The target was a flagellar hook-length control protein-like C-terminal domain-containing protein from Pseudomonadota.

Target sequence: MFMRGARVTFTNELMKNSVVSFMSQNTDLRNDMMLTFRVHLSDNALLLVQLFPSEGEAAEYDKGVAPLVEQIRDMGAKIDMLSGDSSHFKVAGDLRLNQLHGEAR

Starting nanobody, numbered sequentially: QVQLVESGGGLVQAGGSLRLSCAASGFTSSILYMAWYRQAPGKEREWVAAISVRSGKTRYADSVKGRFTISRDNAKNTVYLQMNSLKPEDTAVYYCNVPAYNPSGIIGIYWGQGTQVTVSA

Predicted structure:
Amino acid sequence: MFMRGARVTFTNELMKNSVVSFMSQNTDLRNDMMLTFRVHLSDNALLLVQLFPSEGEAAEYDKGVAPLVEQIRDMGAKIDMLSGDSSHFKVAGDLRLNQLHGEAR
Amino acid sequence: QVQLVESGGGLVQAGGSLRLSCAASGFTSSILYMAWYRQAPGKEREWVAAISVRSGKTRYADSVKGRFTISRDNAKNTVYLQMNSLKPEDTAVYYCNVPAYNPSGIIGIYWGQGTQVTVSA
Repeated sequence: MFMRGARVTFTNELMKNSVVSFMSQNTDLRNDMMLTFRVHLSDNALLLVQLFPSEGEAAEYDKGVAPLVEQIRDMGAKIDMLSGDSSHFKVAGDLRLNQLHGEAR
Repeated sequence: QVQLVESGGGLVQAGGSLRLSCAASGFTSSILYMAWYRQAPGKEREWVAAISVRSGKTRYADSVKGRFTISRDNAKNTVYLQMNSLKPEDTAVYYCNVPAYNPSGIIGIYWGQGTQVTVSA
């Protein structure tokens, strides 16, 4: 499995909220993405984590979102792209996926 | 199609006031928030103020807090920037920025052409 993500620092909290709202409606779980979650590092920063079956599926996703990434940078966001093979992935024996999903926002 | 038209720029003496307007038209999708940026000669574009479409919450860059006020007319998709107590360092081209949602999976982040603000000493 291959992890892809980004550390993003937005110019302000409202920019972060608008971009996150758009992503939640439009980009989540596309292109064979197996799971995604976000770590809210501060009011204006986040860490995005996305898991794909392989590097090839992640690369196809990257091509699809490249225009979005460029536009968010043009708004003044700082985006550090992160990727790599994932290992040691473990899930609790009776954990259900709906227990991972918090209240939708 | 989609247009952002800024207006209200001009020449003003330090301590004066201007009100900028940005009229948004041609949007067929949701507008998430609206913002003002500025770019002085030889400098990078910097964020100035933003307003949330849904909540009406506002945010300002530290350099303009207490002097500038962003507001919005929901009926007209128009955002305003009231600029008071203007300083020479506020001299810049001011740009309207509107990121808009497109249901077809194409994101639209739009910029106006800019309006010049010149503040003389």

All structures here were predicted, and the binding outcomes were computed from their interfaces rather than measured.

The first variant was K57Y/Y101N. In the nanobody's CDR2, K57 had formed a salt bridge with target E13 and touched L14, while Y101 in CDR3 had rested against target F22 and hydrogen-bonded to N26. The variant ranked lower than the parent sequence. It could not be placed reliably on the target, so neither mutation could be singled out.

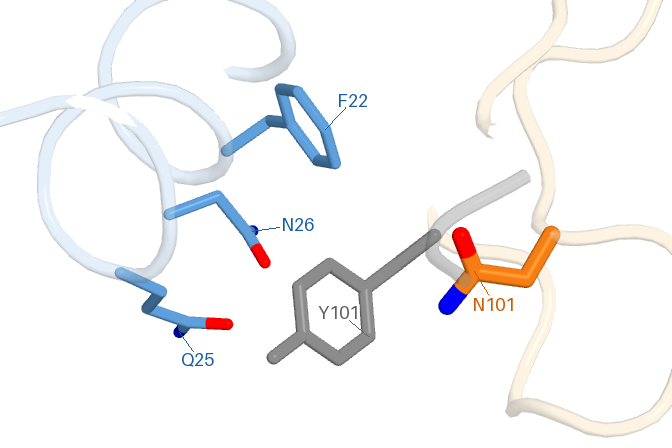
Y101N laid onto the parent pose near target F22, Q25 and N26, with the old side chain gray, the new one orange and target residues blue. In every panel, a dashed line is a polar contact in that particular model; the description keeps to bonds found in a majority of the models.

T58R/I109V changed a CDR2 threonine that grazed target L14 and a CDR3 isoleucine lying against target Q71 and M75. The pair was predicted to be neutral, and the parent sequence stayed. Both new residues kept those contacts, and hydrogen bonds appeared from the nanobody's I107 backbone to target Q71 and from its W111 to target D74. The shorter valine apparently sufficed.

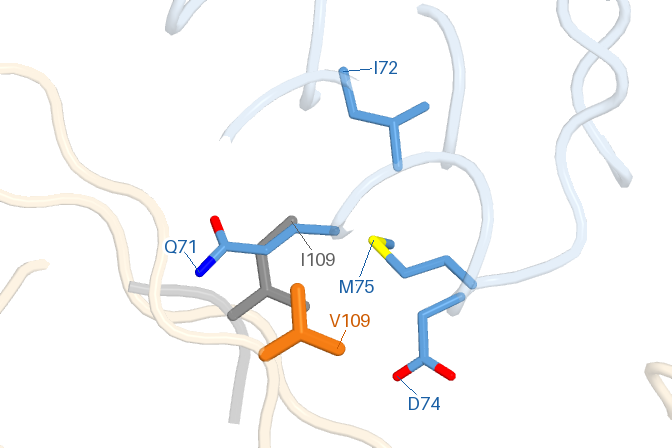
I109V beside target Q71, I72, D74 and M75.

N97G/I109T, both in CDR3, replaced an asparagine at the edge of target M75 and the isoleucine against target Q71 and M75. Computed binding went down. G97 made no lasting contact, while T109 hydrogen-bonded to Q71 and still touched M75, and the nanobody's W111 bonded to target D74. The new bonds may not have repaid a more flexible loop or a polar group beside methionine.

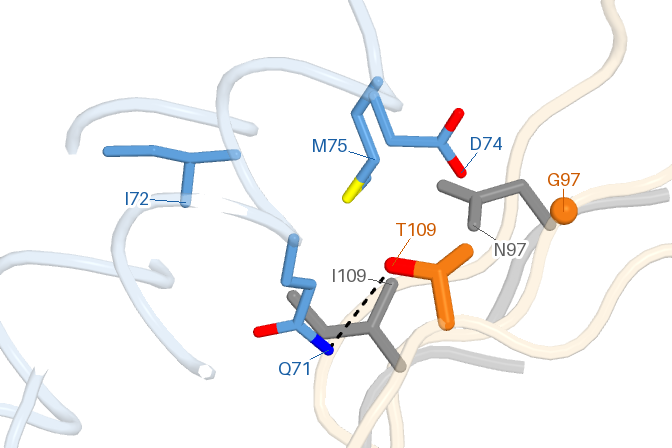
I109T and N97G with target Q71, I72, D74 and M75.

In N97F/Y101G, the asparagine near target M75 became aromatic, and the tyrosine contacting target F22 and N26 lost its side chain. Predicted affinity decreased. No dependable pose emerged, though crowding at 97 or extra flexibility at 101 could have contributed.

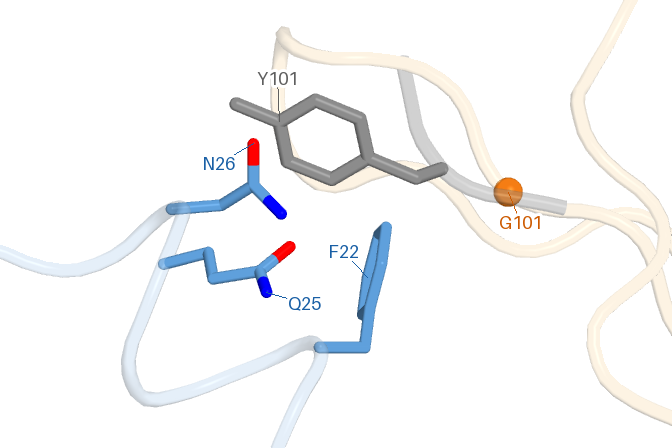
Y101G near target F22, Q25 and N26.

G105Y/I109N altered a CDR3 glycine with no stable target contact and the isoleucine next to target Q71 and M75. These mutations were expected to reduce affinity. The binding mode was uncertain. An amide may have suited the methionine poorly, or the loop may have needed its glycine.

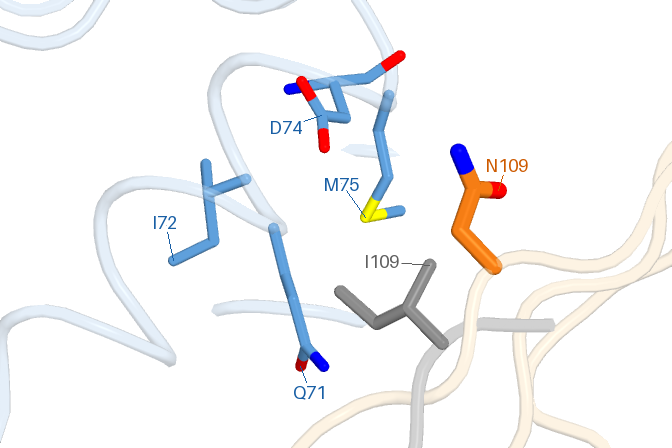
I109N near target Q71, I72, D74 and M75.

The next variant was A50S/I107E. A50 in CDR2 had only brushed target N12 and L14, and I107 in CDR3 had sat against target F22 and L68. The pair was predicted to be strongly deleterious, and the complex could not be modelled with confidence. Placing a charge against two hydrophobic residues was a plausible cause, although the serine could have added to it.

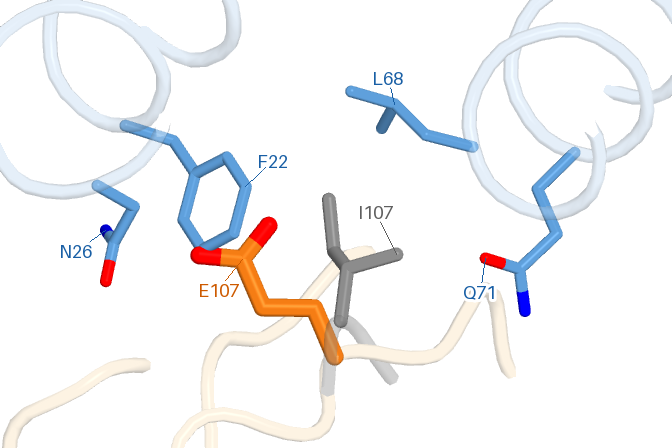
I107E laid onto the parent pose near target F22, N26, L68 and Q71.

Y33N/I107L exchanged the CDR1 tyrosine that covered target L14, M15 and S18, along with the isoleucine on target F22 and L68. It ranked lower and gave no reliable pose. Since leucine preserved the hydrophobic character of 107, losing the broad ring at 33 seemed the likelier reason.

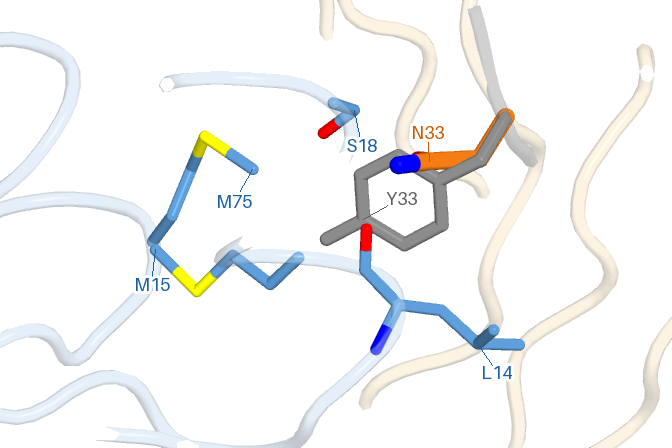
Y33N laid onto the parent pose near target L14, M15, S18 and M75.

A50L/I109L put leucines in place of the alanine skirting target N12 and L14 and the isoleucine touching target Q71 and M75. Computed binding went down sharply. The model did not settle on a pose. Position 50 may have lacked room, or leucine's different branching may have fitted poorly at 109.

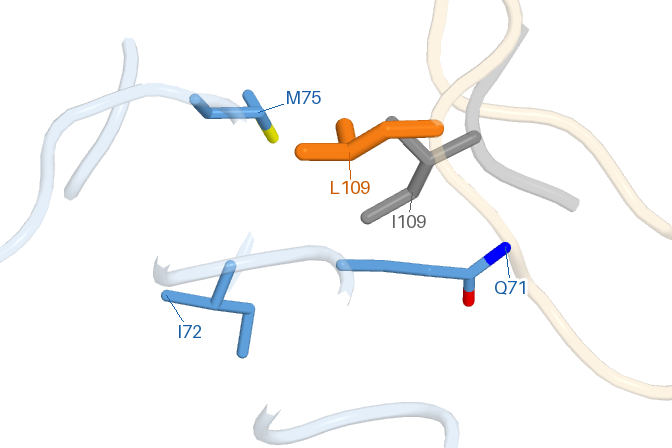
I109L laid onto the parent pose near target Q71, I72 and M75.

S52E/I107L changed a CDR2 serine touching target L14 and the isoleucine on target F22 and L68. Predicted affinity increased, and this variant became the parent sequence. Both new residues kept the same partners. The nanobody's I109 gained a backbone hydrogen bond to target Q71, while its K57 lost the salt bridge to target E13. Leucine may have seated CDR3 better, though the two mutations were not separated. The result also supported Y33N as the liability in Y33N/I107L.

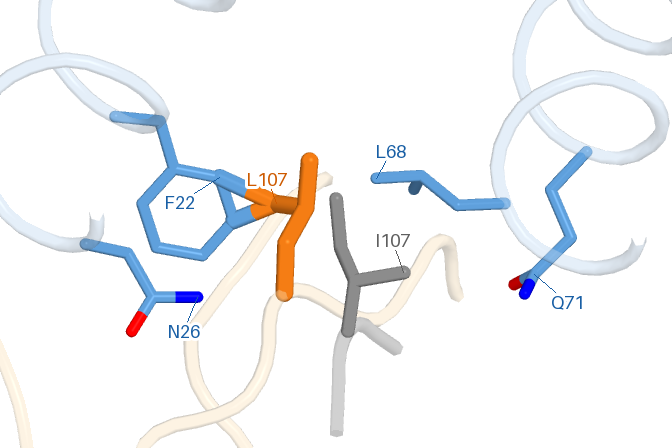
I107L with target F22, N26, L68 and Q71.

P99L/Y101S followed, both in CDR3. In the new parent sequence, P99 had touched target F22 and M75, and Y101 had contacted target F22, Q25 and N26, hydrogen-bonding to Q25. The variant ranked higher, so both mutations were carried forward. L99 touched only M75, and S101 only F22. The nanobody's framework R45 gained a salt bridge to target D74, and its N97 left M75. Leucine may have suited the methionine better than proline did, and the tyrosine was apparently dispensable in this setting.

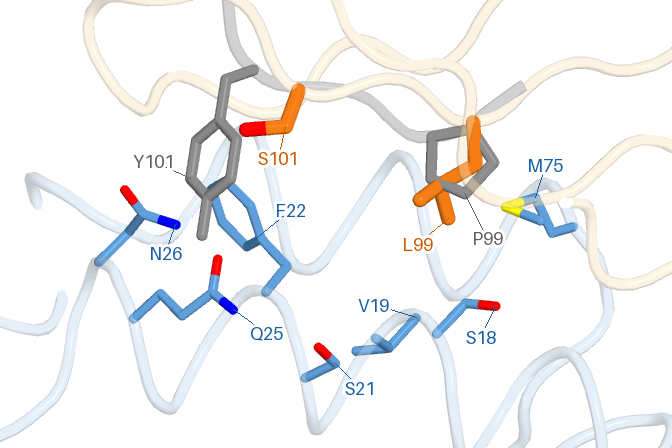
Y101S and P99L with target S18, V19, S21, F22, Q25, N26 and M75.

R59W/S101Q replaced the CDR2 arginine that paired with target E13 and touched L14, as well as the serine on target F22. Predicted affinity decreased greatly, and no trustworthy pose was found. A rigid, bulky indole may not have fitted where the flexible arginine had lain, but the glutamine's share was unknown.

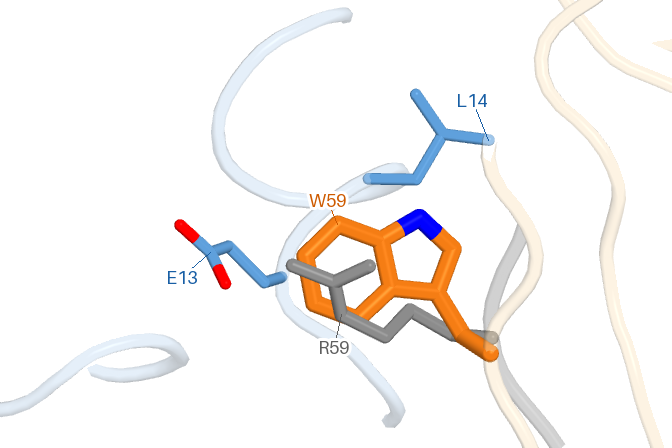
R59W near target E13 and L14.

L32P/K57S involved a CDR1 leucine in marginal contact with target S18 and F22 and the lysine resting on target L14. Computed binding stayed about level, leaving the parent sequence in place. P32 had no persistent contact, and S57 still touched L14. The nanobody's I109 reached target I72, while its R45 lost the salt bridge to target D74. Neither original side chain appeared essential.

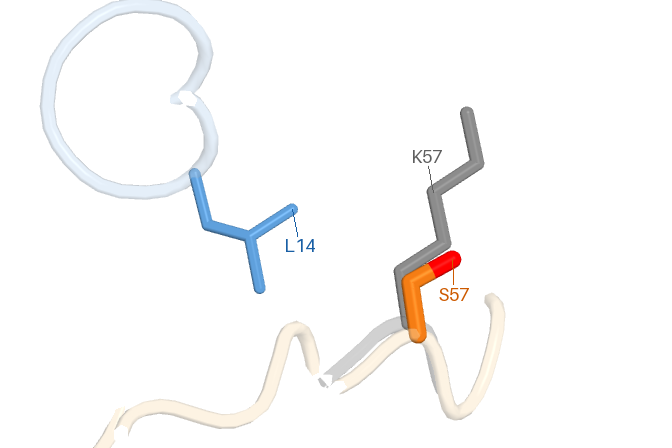
K57S beside target L14.

K57W/L107M swapped the same lysine on target L14 and the leucine against target F22 and L68. The variant ranked about equal to the parent sequence and was not adopted. Both replacements kept the same contacts, suggesting that 57 tolerated very different sizes and that methionine could supply the nonpolar surface at 107.

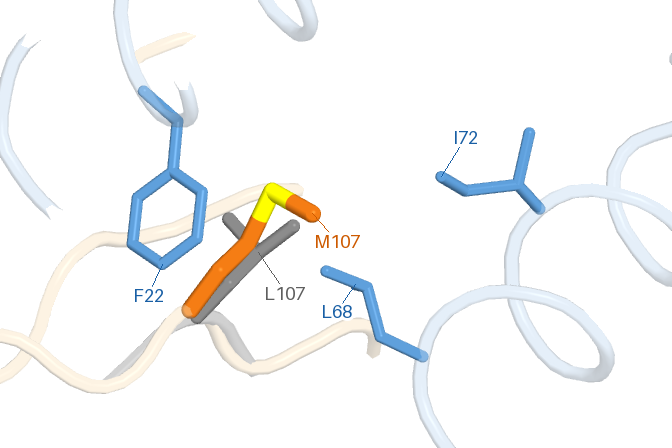
L107M with target F22, L68 and I72.

R59M/L107M placed methionines at the arginine contacting target E13 and L14 and at the leucine on target F22 and L68. Predicted affinity was essentially unchanged, and the parent sequence stood. M59 lay against E13 and L14 without a salt bridge, and M107 additionally reached target V19. A long, flexible chain at 59 therefore seemed to matter more than its charge.

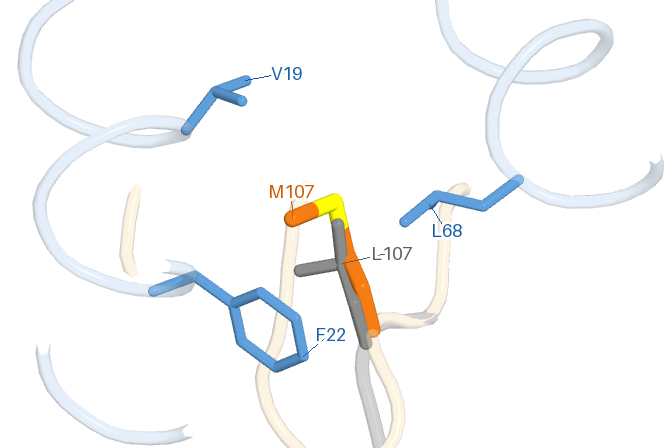
L107M with target V19, F22 and L68.

S101K/I109A lengthened the residue on target F22 and shortened the one on target Q71 and M75. The pair was expected to enhance affinity and became the parent sequence. K101 lay against F22, A109 touched M75 and made a backbone hydrogen bond to Q71, and the nanobody's N97 regained M75. Lysine's methylenes may have covered the phenyl ring, or alanine may have let the loop settle closer.

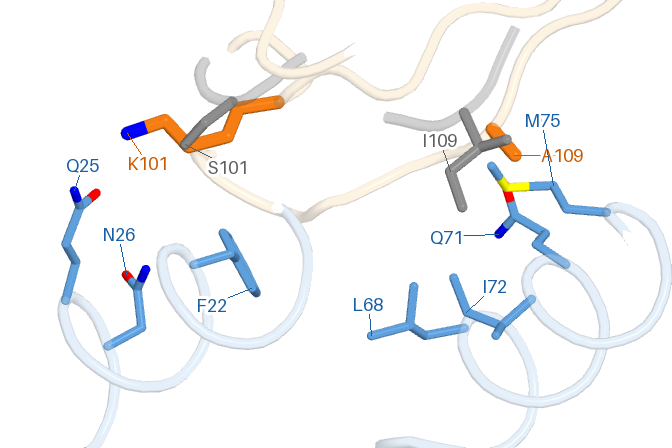
I109A and S101K with target F22, Q25, N26, L68, Q71, I72 and M75.

Y33L/E52L came next. Y33 had by then hydrogen-bonded to target N12 and contacted L14, M15 and M75, while E52 had touched target L14. The variant ranked far lower. L33 retained only L14 and M15, and L52 stayed on L14. The nanobody's Y37 gained a hydrogen bond to target T11, but its R45 lost one to the target D74 backbone and its N97 left M75. Leucine probably could not match the tyrosine's reach or replace its hydroxyl, and E52L may have added to the loss.

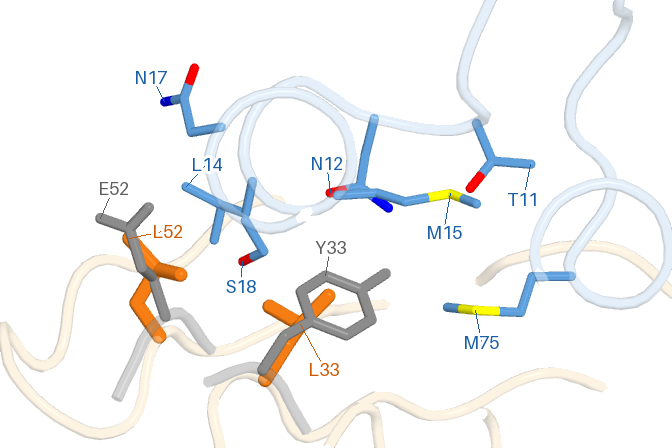
Y33L and E52L with target T11, N12, L14, M15, N17, S18 and M75.

Y33L/L99A replaced the tyrosine spanning target N12, L14, M15 and M75 and trimmed the leucine on target M75. The combination was predicted to be deleterious. L33 again kept only L14 and M15, while A99 still touched M75 and the nanobody's N97 no longer did. New contacts from its Y37, L107 and W111 to target T11, V19 and D74, respectively, did not compensate. Every variant lacking Y33 had ranked lower, pointing to that tyrosine, although it was never mutated alone.

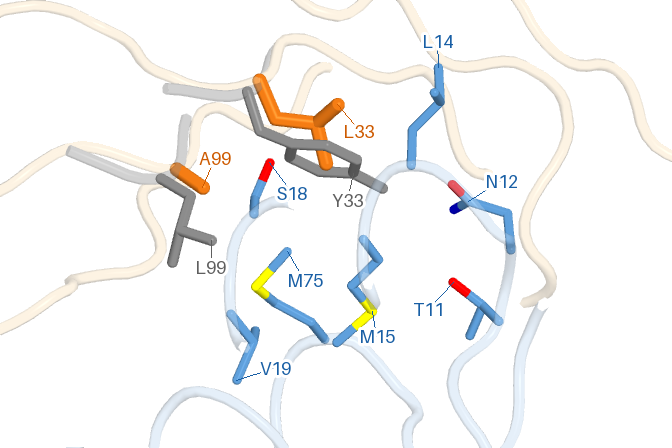
Y33L and L99A with target T11, N12, L14, M15, S18, V19 and M75.

The best design carried S52E/P99L/Y101K/I107L/I109A. It ranked far higher than the starting nanobody and had a confidently predicted interface.

Final sequence: QVQLVESGGGLVQAGGSLRLSCAASGFTSSILYMAWYRQAPGKEREWVAAIEVRSGKTRYADSVKGRFTISRDNAKNTVYLQMNSLKPEDTAVYYCNVLAKNPSGILGAYWGQGTQVTVSA

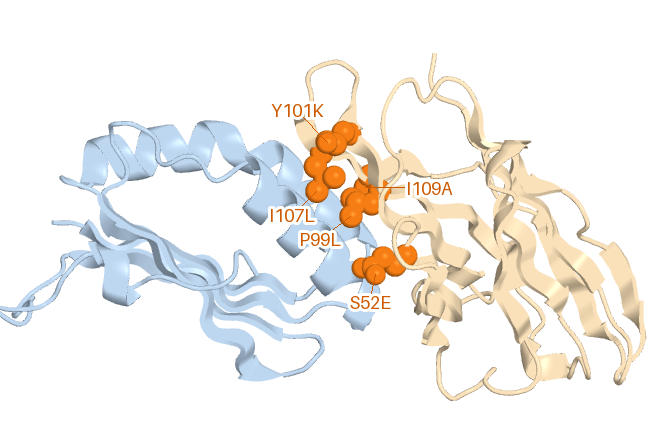
The whole final complex, with the target pale blue, the nanobody pale orange and side chains that differ from the start as orange spheres.

Overall, the predictions favored covering the target's helical, hydrophobic residues L14, M15, F22, L68 and M75, with hydrogen bonds around them. Target M75 was central, surrounded by the nanobody's Y33, Y37, N97, L99, A109 and W111. Tyrosine was preferred at 33, where it spanned several nonpolar residues and bonded to target N12. Position 107 suited leucine or methionine against target F22 and L68. Position 109 suited a compact nonpolar residue, with its backbone bonded to target Q71, and lysine served at 101 beside target F22. Near target E13 and L14, position 59 accepted arginine or methionine, 52 accommodated glutamate, and 57 was permissive. Framework W47, never mutated, covered target T11 and N12.

The predictions disfavored variants with asparagine or leucine at 33, glutamate at 107, tryptophan at 59, a polar residue or leucine at 109, or replacements of A50 or N97. Because every variant carried two mutations, these preferences for individual positions remained inferences.